The target was a 2Fe-2S ferredoxin-type domain-containing protein from saccharomyceta.

Target sequence: MHGHLHKPKPGEELHVTFITKDGGQQTFEVAEGDNILDIAQAHGLDMEGACGGSCACSTCHVIVDPDFYDEIPEPDDDENDMLDLAFGLTETSRLGCQVKMSKELDGIRVALPAMTRNLQLKDFN

Starting nanobody, numbered sequentially along the chain: DVQLVESGGGLVQAGGSLRLSCAASGFTISNFYMYWGRQAPGKGREWVSGIYGSDGSTYYASSVKGRFTISRDNAKNTLYLQMNNLKPEDTALYYCATSVLRYDGVLQFQHYWGQGTQVTVSS

The two are predicted to dock like this:
Amino acid sequence: MHGHLHKPKPGEELHVTFITKDGGQQTFEVAEGDNILDIAQAHGLDMEGACGGSCACSTCHVIVDPDFYDEIPEPDDDENDMLDLAFGLTETSRLGCQVKMSKELDGIRVALPAMTRNLQLKDFN
Amino acid sequence: DVQLVESGGGLVQAGGSLRLSCAASGFTISNFYMYWGRQAPGKGREWVSGIYGSDGSTYYASSVKGRFTISRDNAKNTLYLQMNNLKPEDTALYYCATSVLRYDGVLQFQHYWGQGTQVTVSS
């Protein structure tokens, strides 16, 4: 289990939109504190979390809408190391397991990359 | 050239209404996720409402749900925000925006936004 999704209280819902490789978009009402990986998996979106959200792989890579990117707390060294392994890395890439919903991120849009690789840190040493 | 021009802002008393417009040129708004954001003095930007899809699915921040209505007129290539029951905390510069997903070897967002229209809600 990567974590538990919370049910948002009425009137306190936050919103996240996922853009899939085919250009489709799905928006979900979510609770503060839930991370992007857990949200995607709970709704059956094609996002792999090979390491269970432990920041030891790059399969939960998302591309964040630049309007929201600077509102996300900066990635730590562990996240940056795993991001360097992500396929299709961009200037607004994050690991979905490391992006937790907050009021500042309400309405955030993230794109799911067209291709991911199941690469883990141990696979490169 | 992508251009977004907002209009319809102004000074209004609490409880009042305003309708904002966003005229788009250089692209067809029905093909993209379009949204309204706002920025109050001394604060960061806040997402307000978005609209996407051929069916025009709409989404709202909880602080405005039930009071604001986003819509679009695809024939006029124009986005709207109907704001009812305005409160002083709604005072902000309102802007329309889109972020398009572009592929040039890597998937990237490209962000466009207008200069905004000021909404001021007095007591």

All structures and effects on binding described here were computed, not measured in a laboratory.

The first mutant carried Y52E+H111K. In the starting binder, Y52 in CDR2 lay against target Q25, and H111 in CDR3 against target D67. The mutant was expected to bind more avidly than the start and became the working design. The binder shifted, with E52 hydrogen-bonding to the side chain and backbone of target T27 and K111 forming a salt bridge with D67. Either polar pairing could have supplied the gain.

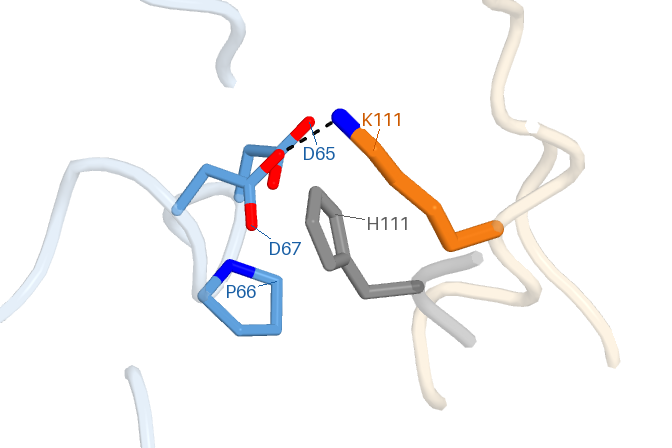
H111K beside target D65, P66 and D67, with the old side chain gray, the new one orange and target residues blue. These views use one predicted model apiece and draw its polar contacts as dashes; a bond that most other predictions lack is treated as absent in the text.

E52Y+Y103I replaced the glutamate bonded to target T27 and a CDR3 tyrosine that had no steady contact. Its affinity was estimated to be lower than that of the working design, and it was set aside. The binder could not be placed with confidence, so the loss of the glutamate's hydrogen bonds remained only a possible cause.

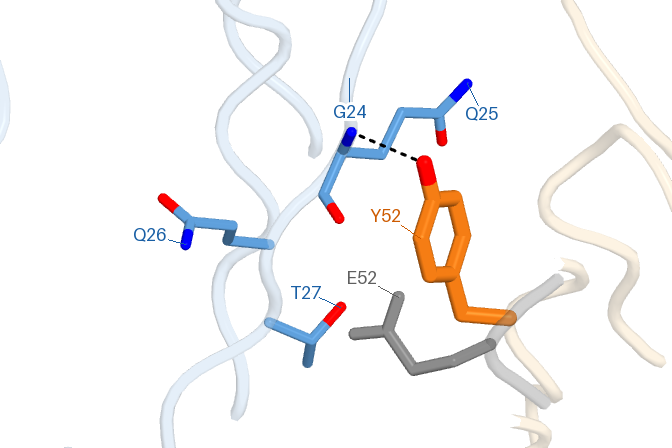
E52Y beside target G24, Q25, Q26 and T27.

E52H+S99T changed the same glutamate along with CDR3 residue S99, which hydrogen-bonded to target D65 and, through its backbone, to target R109. The predicted effect on binding was favorable, and both replacements were carried forward. H52 kept a hydrogen bond to target T27 and also rested on Q25, while T99 traded the D65 bond for a further one to R109. Histidine's ability to pack and hydrogen-bond at once may have helped, although its share could not be separated from the threonine's.

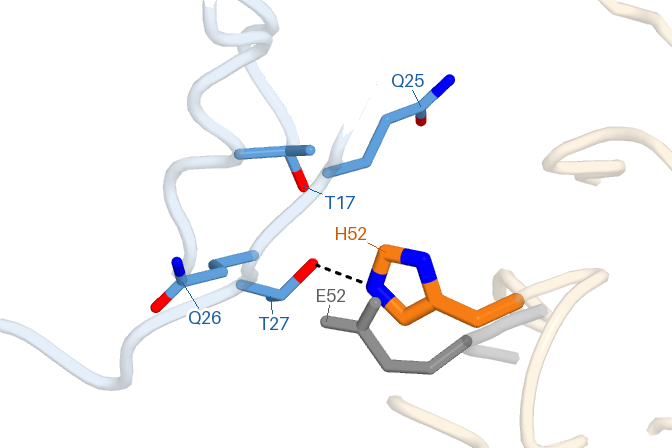
E52H near target T17, Q25, Q26 and T27.

Y59N+K111L altered a CDR2 tyrosine that touched target H15 and T27, and the lysine paired with target D67. In the predictions, the combination appeared to compromise binding and was not kept. N59 reached only T27, and L111 stayed against D67 without a salt bridge. Reduced aromatic packing, the loss of a polar partner for the aspartate, or both probably accounted for the decline.

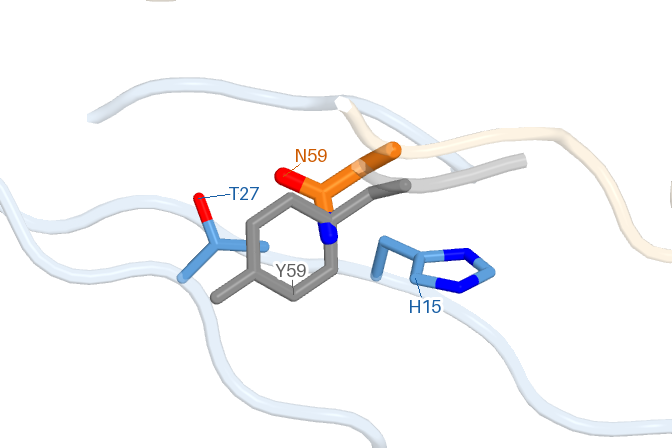
Y59N beside target H15 and T27.

H52Y+L107P exchanged the histidine at target Q25 and T27 and a CDR3 leucine that lay on target I63. This binder was expected to bind far less avidly than the working design. Y52 touched Q25 but made no bond to T27, while P107 met target I63 and P113. Binder Y35 gained contacts with target R109, but T99 lost its backbone bond to that arginine, and K111 came close to its positive charge. Proline restricts the backbone and may have distorted CDR3, compounding the loss at position 52.

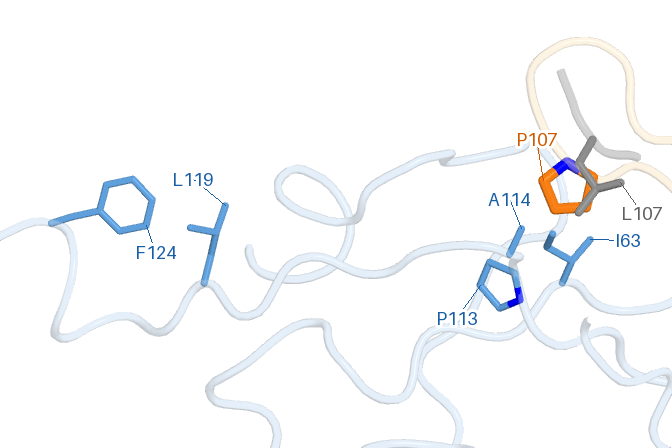
L107P near target I63, P113 and A114.

H52L+L101M again replaced the histidine, together with CDR3 residue L101, which sat against target I19 and A111. The variant's affinity was estimated to fall below that of the working design. M101 kept the same partners, whereas L52 lay along target Q25 and Q26 with no bond to T27, and binder Y33 picked up Q25. The inability of a leucine side chain to hydrogen-bond at position 52 was a plausible cause.

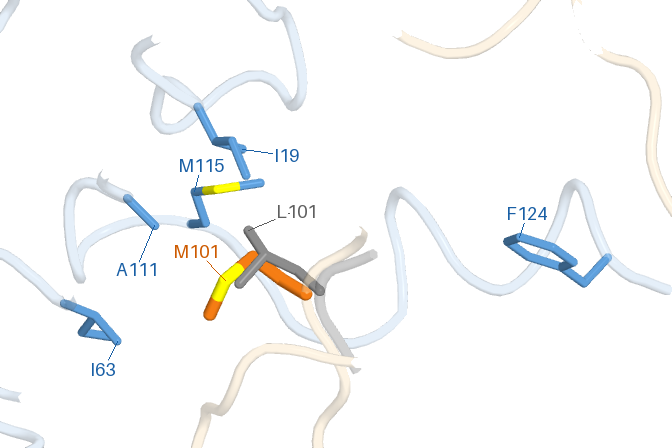
L101M near target I19, I63 and A111.

Y33R+T99N changed two binder residues that met target R109: Y33 in CDR1 by packing and T99 by hydrogen bonding. The computed effect on binding was strongly detrimental, and the working design stood. No reliable binding geometry emerged. An arginine placed near R109 could have been repelled by it, but there were no dependable contacts to confirm this.

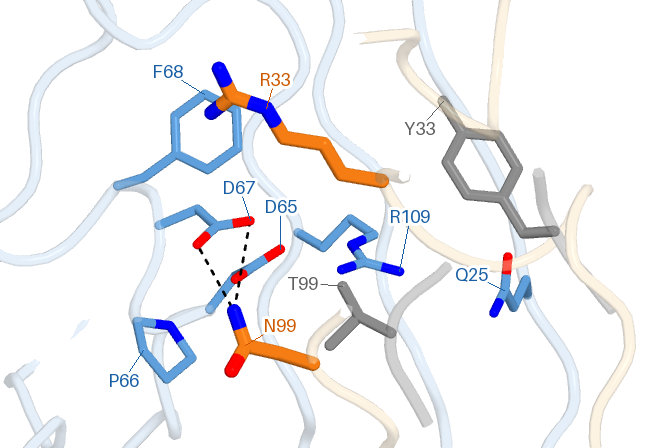
Y33R+T99N with target Q25, D65, D67 and R109.

L101F+K111H replaced the leucine on target I19 and A111 and the lysine bridged to target D67. In the model, the pair appeared to boost binding greatly, and the mutant became the working design. The binder settled differently, with F101 reaching target I63 as well as I19 and A111, and H111 hydrogen-bonding to target D65. Binder Y33 moved from target R109 to T17 and Q25, while binder Y35 came against R109 and T99 lost its backbone bond there. The larger ring may have filled the hydrophobic patch better, though the histidine and the rearrangement could also have contributed.

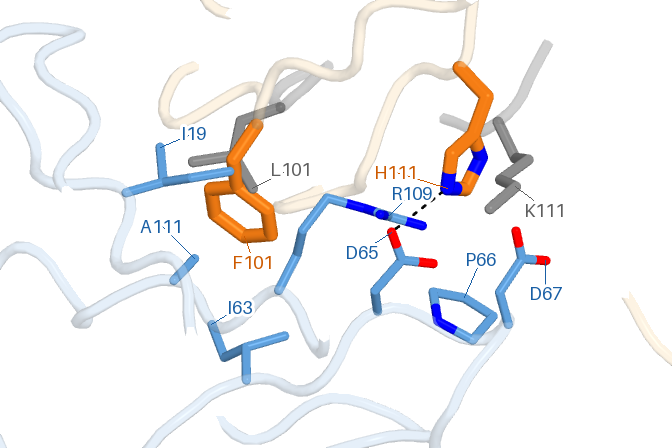
L101F+K111H with target I19, I63, D65, D67 and A111.

Y33S+F109I removed the tyrosine on target T17 and Q25 and a CDR3 phenylalanine surrounded by target I19, I63 to P66 and R109 to A111. The resulting binder was expected to bind much less avidly than the working design. Its position on the target was uncertain. Shrinking two aromatic side chains at once probably removed too much packing surface.

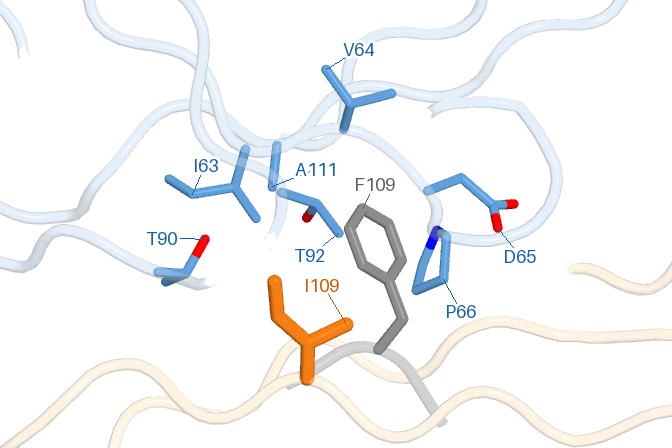
F109I near target I63, V64, D65, P66 and A111.

Y33T+F101L changed the same tyrosine and the phenylalanine that covered target I19, I63 and A111. Its affinity was estimated to be far below that of the working design. The binder shifted, leaving T33 only grazing target Q25, while L101 exchanged I63 for target T116. Binder H52 lost its hold on Q25, and Y59 left target E29. New contacts by binder Y103 and L107 apparently did not offset this loosening of CDR1 and CDR2.

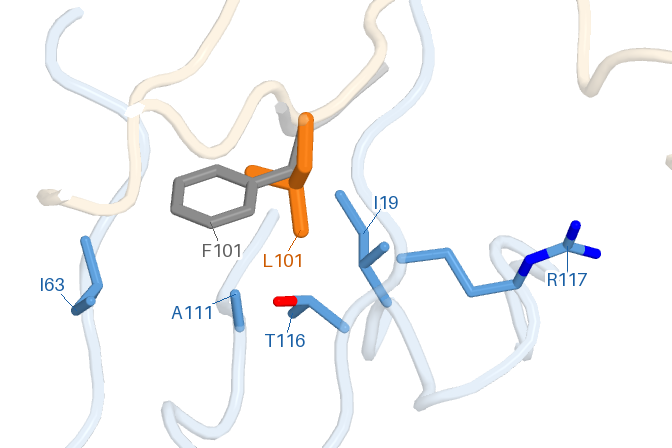
F101L near target I19, I63, A111 and T116.

F101I+Y103E altered that phenylalanine along with binder Y103. In the working design, Y103 now hydrogen-bonded to the backbone of target I19, K21 and L112 and nestled against T20, K21 and L112 to A114. The predicted effect on binding was severely detrimental. I101 retained target I19 and A111 but not I63, E103 found no lasting partner, and binder L107 moved from target G88 to I63. The loss of both rings likely left this surface poorly filled.

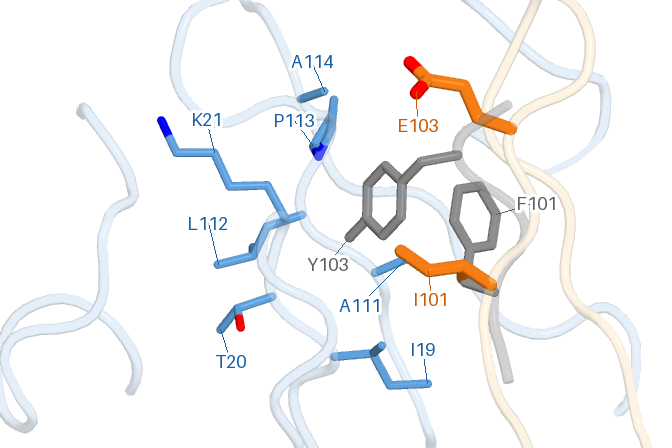
F101I+Y103E with target I19, T20, K21, A111 and L112.

F101L+Y103E replaced the same two rings, around target I19 and A111, with leucine at position 101. By the computed ranking, it appeared to compromise binding. E103 formed a salt bridge with target K21, and L101 touched target T20, K21, A111 and T116. A backbone bond to target Q25 passed from binder T99 to Y33. The charge pair may have made the decline milder than in the preceding mutant, but it did not seem to substitute for the aromatic contacts.

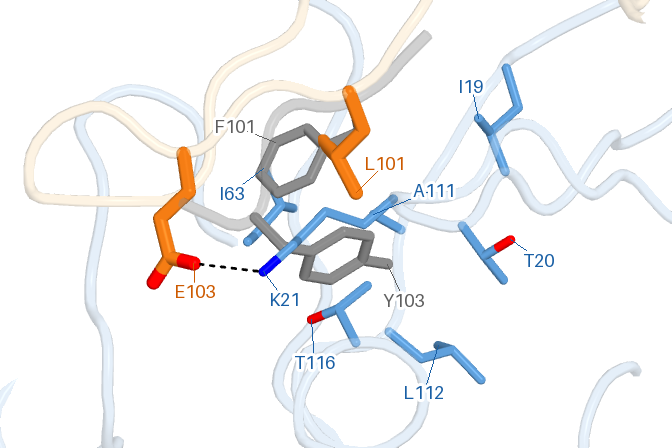
F101L+Y103E with target T20, K21, A111 and T116.

Y35D+F109K changed the CDR1 tyrosine resting on target R109 and the phenylalanine enclosed by target I19, I63, A111 and their neighbors. The mutant was expected to bind far less avidly than the working design. The model gave no trustworthy arrangement of the complex. Burying a lysine in a largely nonpolar site would be costly, although the aspartate may also have done harm.

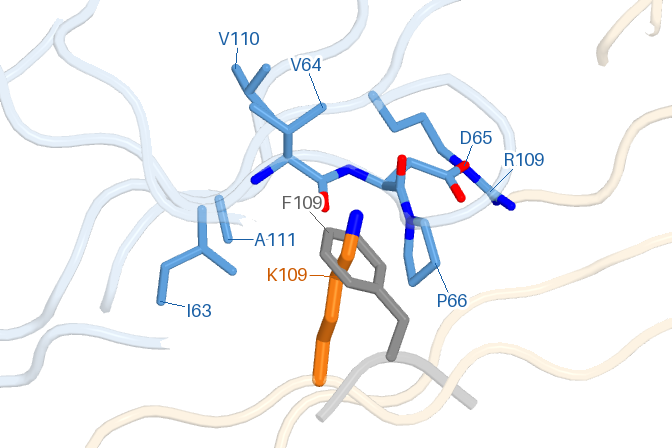
F109K near target I63 to P66 and R109 to A111.

F101L+Y103Q replaced the ring that reached target I63 and the tyrosine bonded to the target backbone around K21. Affinity was estimated to be lower than for the working design. L101 touched only target I19 and A111, and Q103 hydrogen-bonded to K21. Binder L107 moved from target G88 to K21 and I63, and Y33 lost target T17. Glutamine seemed to supply some of the tyrosine's polarity but little of its packing.

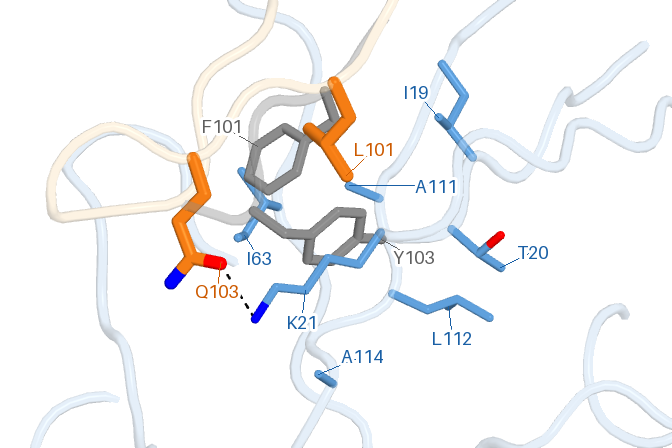
F101L+Y103Q with target I19, K21, I63 and A111.

H52Y+H111S exchanged two binder histidines, one lying along target Q25 to T27 and the other bonded to target D65. The modelled effect on binding was highly unfavorable. Y52 hydrogen-bonded to target T17 and T27, but binder Y33 lost T17 and Q25, and Y59 lost its bond to the T27 backbone. S111 only brushed target D65 to D67. A bond to T27 was thus not sufficient: the bulkier tyrosine may have displaced its neighbors, and serine was probably too short to hold D65.

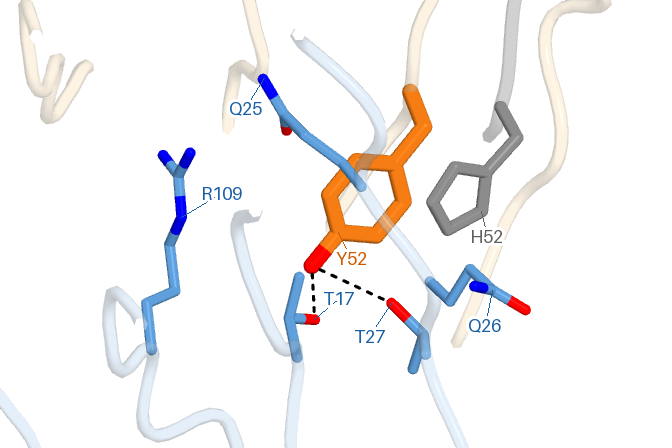
H52Y near target T17, Q25, Q26 and T27.

F101I+Y103T put branched side chains in place of the rings that contacted target I19 to K21, I63 and A111 to A114. In the predictions, it appeared to compromise binding severely. The binder shifted, I101 missed I63, and T103 made no stable contact. Binder L107 again moved onto I63, apparently without making up for the lost aromatic packing and hydrogen bonds.

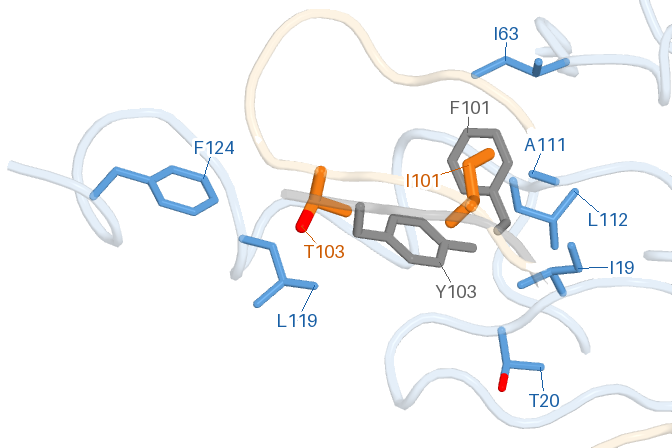
F101I+Y103T with target I19, T20, I63, A111 and L112.

Y33Q+F109W replaced the tyrosine on target T17 and Q25 and the phenylalanine between the target's I63 to P66 and R109 to A111 segments. This binder was expected to bind much less avidly than the working design. Q33 hydrogen-bonded to target T17, Q25 and T27, and W109 kept all the phenylalanine's partners while adding a bond to the backbone of target V64. These contacts did not explain the decline. Elsewhere, binder H52 and T99 lost contacts with Q25 and F101 left target I19, suggesting that one or both replacements disturbed the surrounding fit.

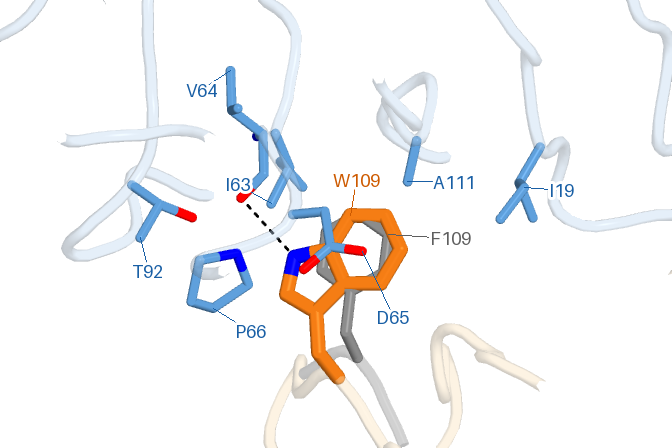
F109W near target I19, I63, V64, P66 and A111.

The best design overall was the one obtained with L101F+K111H. Because position 111 had returned to histidine, it differed from the start by Y52H+S99T+L101F. It was predicted to bind far better than the start, and its interface was modelled with confidence.

Final sequence: DVQLVESGGGLVQAGGSLRLSCAASGFTISNFYMYWGRQAPGKGREWVSGIHGSDGSTYYASSVKGRFTISRDNAKNTLYLQMNNLKPEDTALYYCATTVFRYDGVLQFQHYWGQGTQVTVSS

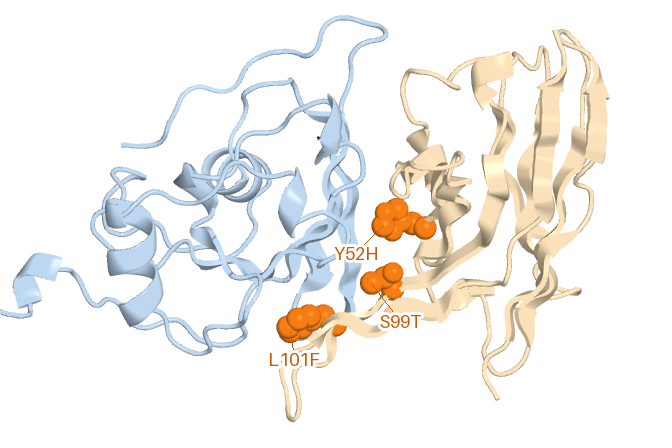
The final complex, with the target pale blue, the binder pale orange and the side chains that differ from the start as orange spheres.

The predictions favored an aromatic CDR3, with F101 and F109 covering the hydrophobic surface around target I19, I63 and A111, and Y103 packing and hydrogen-bonding along the adjacent target backbone. At the target strand bearing Q25 to T27, they favored a polar side chain of moderate size at binder position 52, histidine faring best, flanked by Y33 and Y59. Binder Y35 and T99 met target R109, and H111 offered a polar partner to target D65. Framework contacts, including salt bridges from R45 and K65 to target D67 and E29 and the packing of W47 against target H15, were present but never varied.

The predictions disfavored mutants with smaller or charged side chains at the aromatic positions, tryptophan at 109, proline at 107, tyrosine or leucine at 52, and leucine or serine at 111. New hydrogen bonds or salt bridges did not rescue mutants that had given up ring packing at 33, 101 or 103. Since every mutant carried two replacements, these preferences for individual positions remained inferences.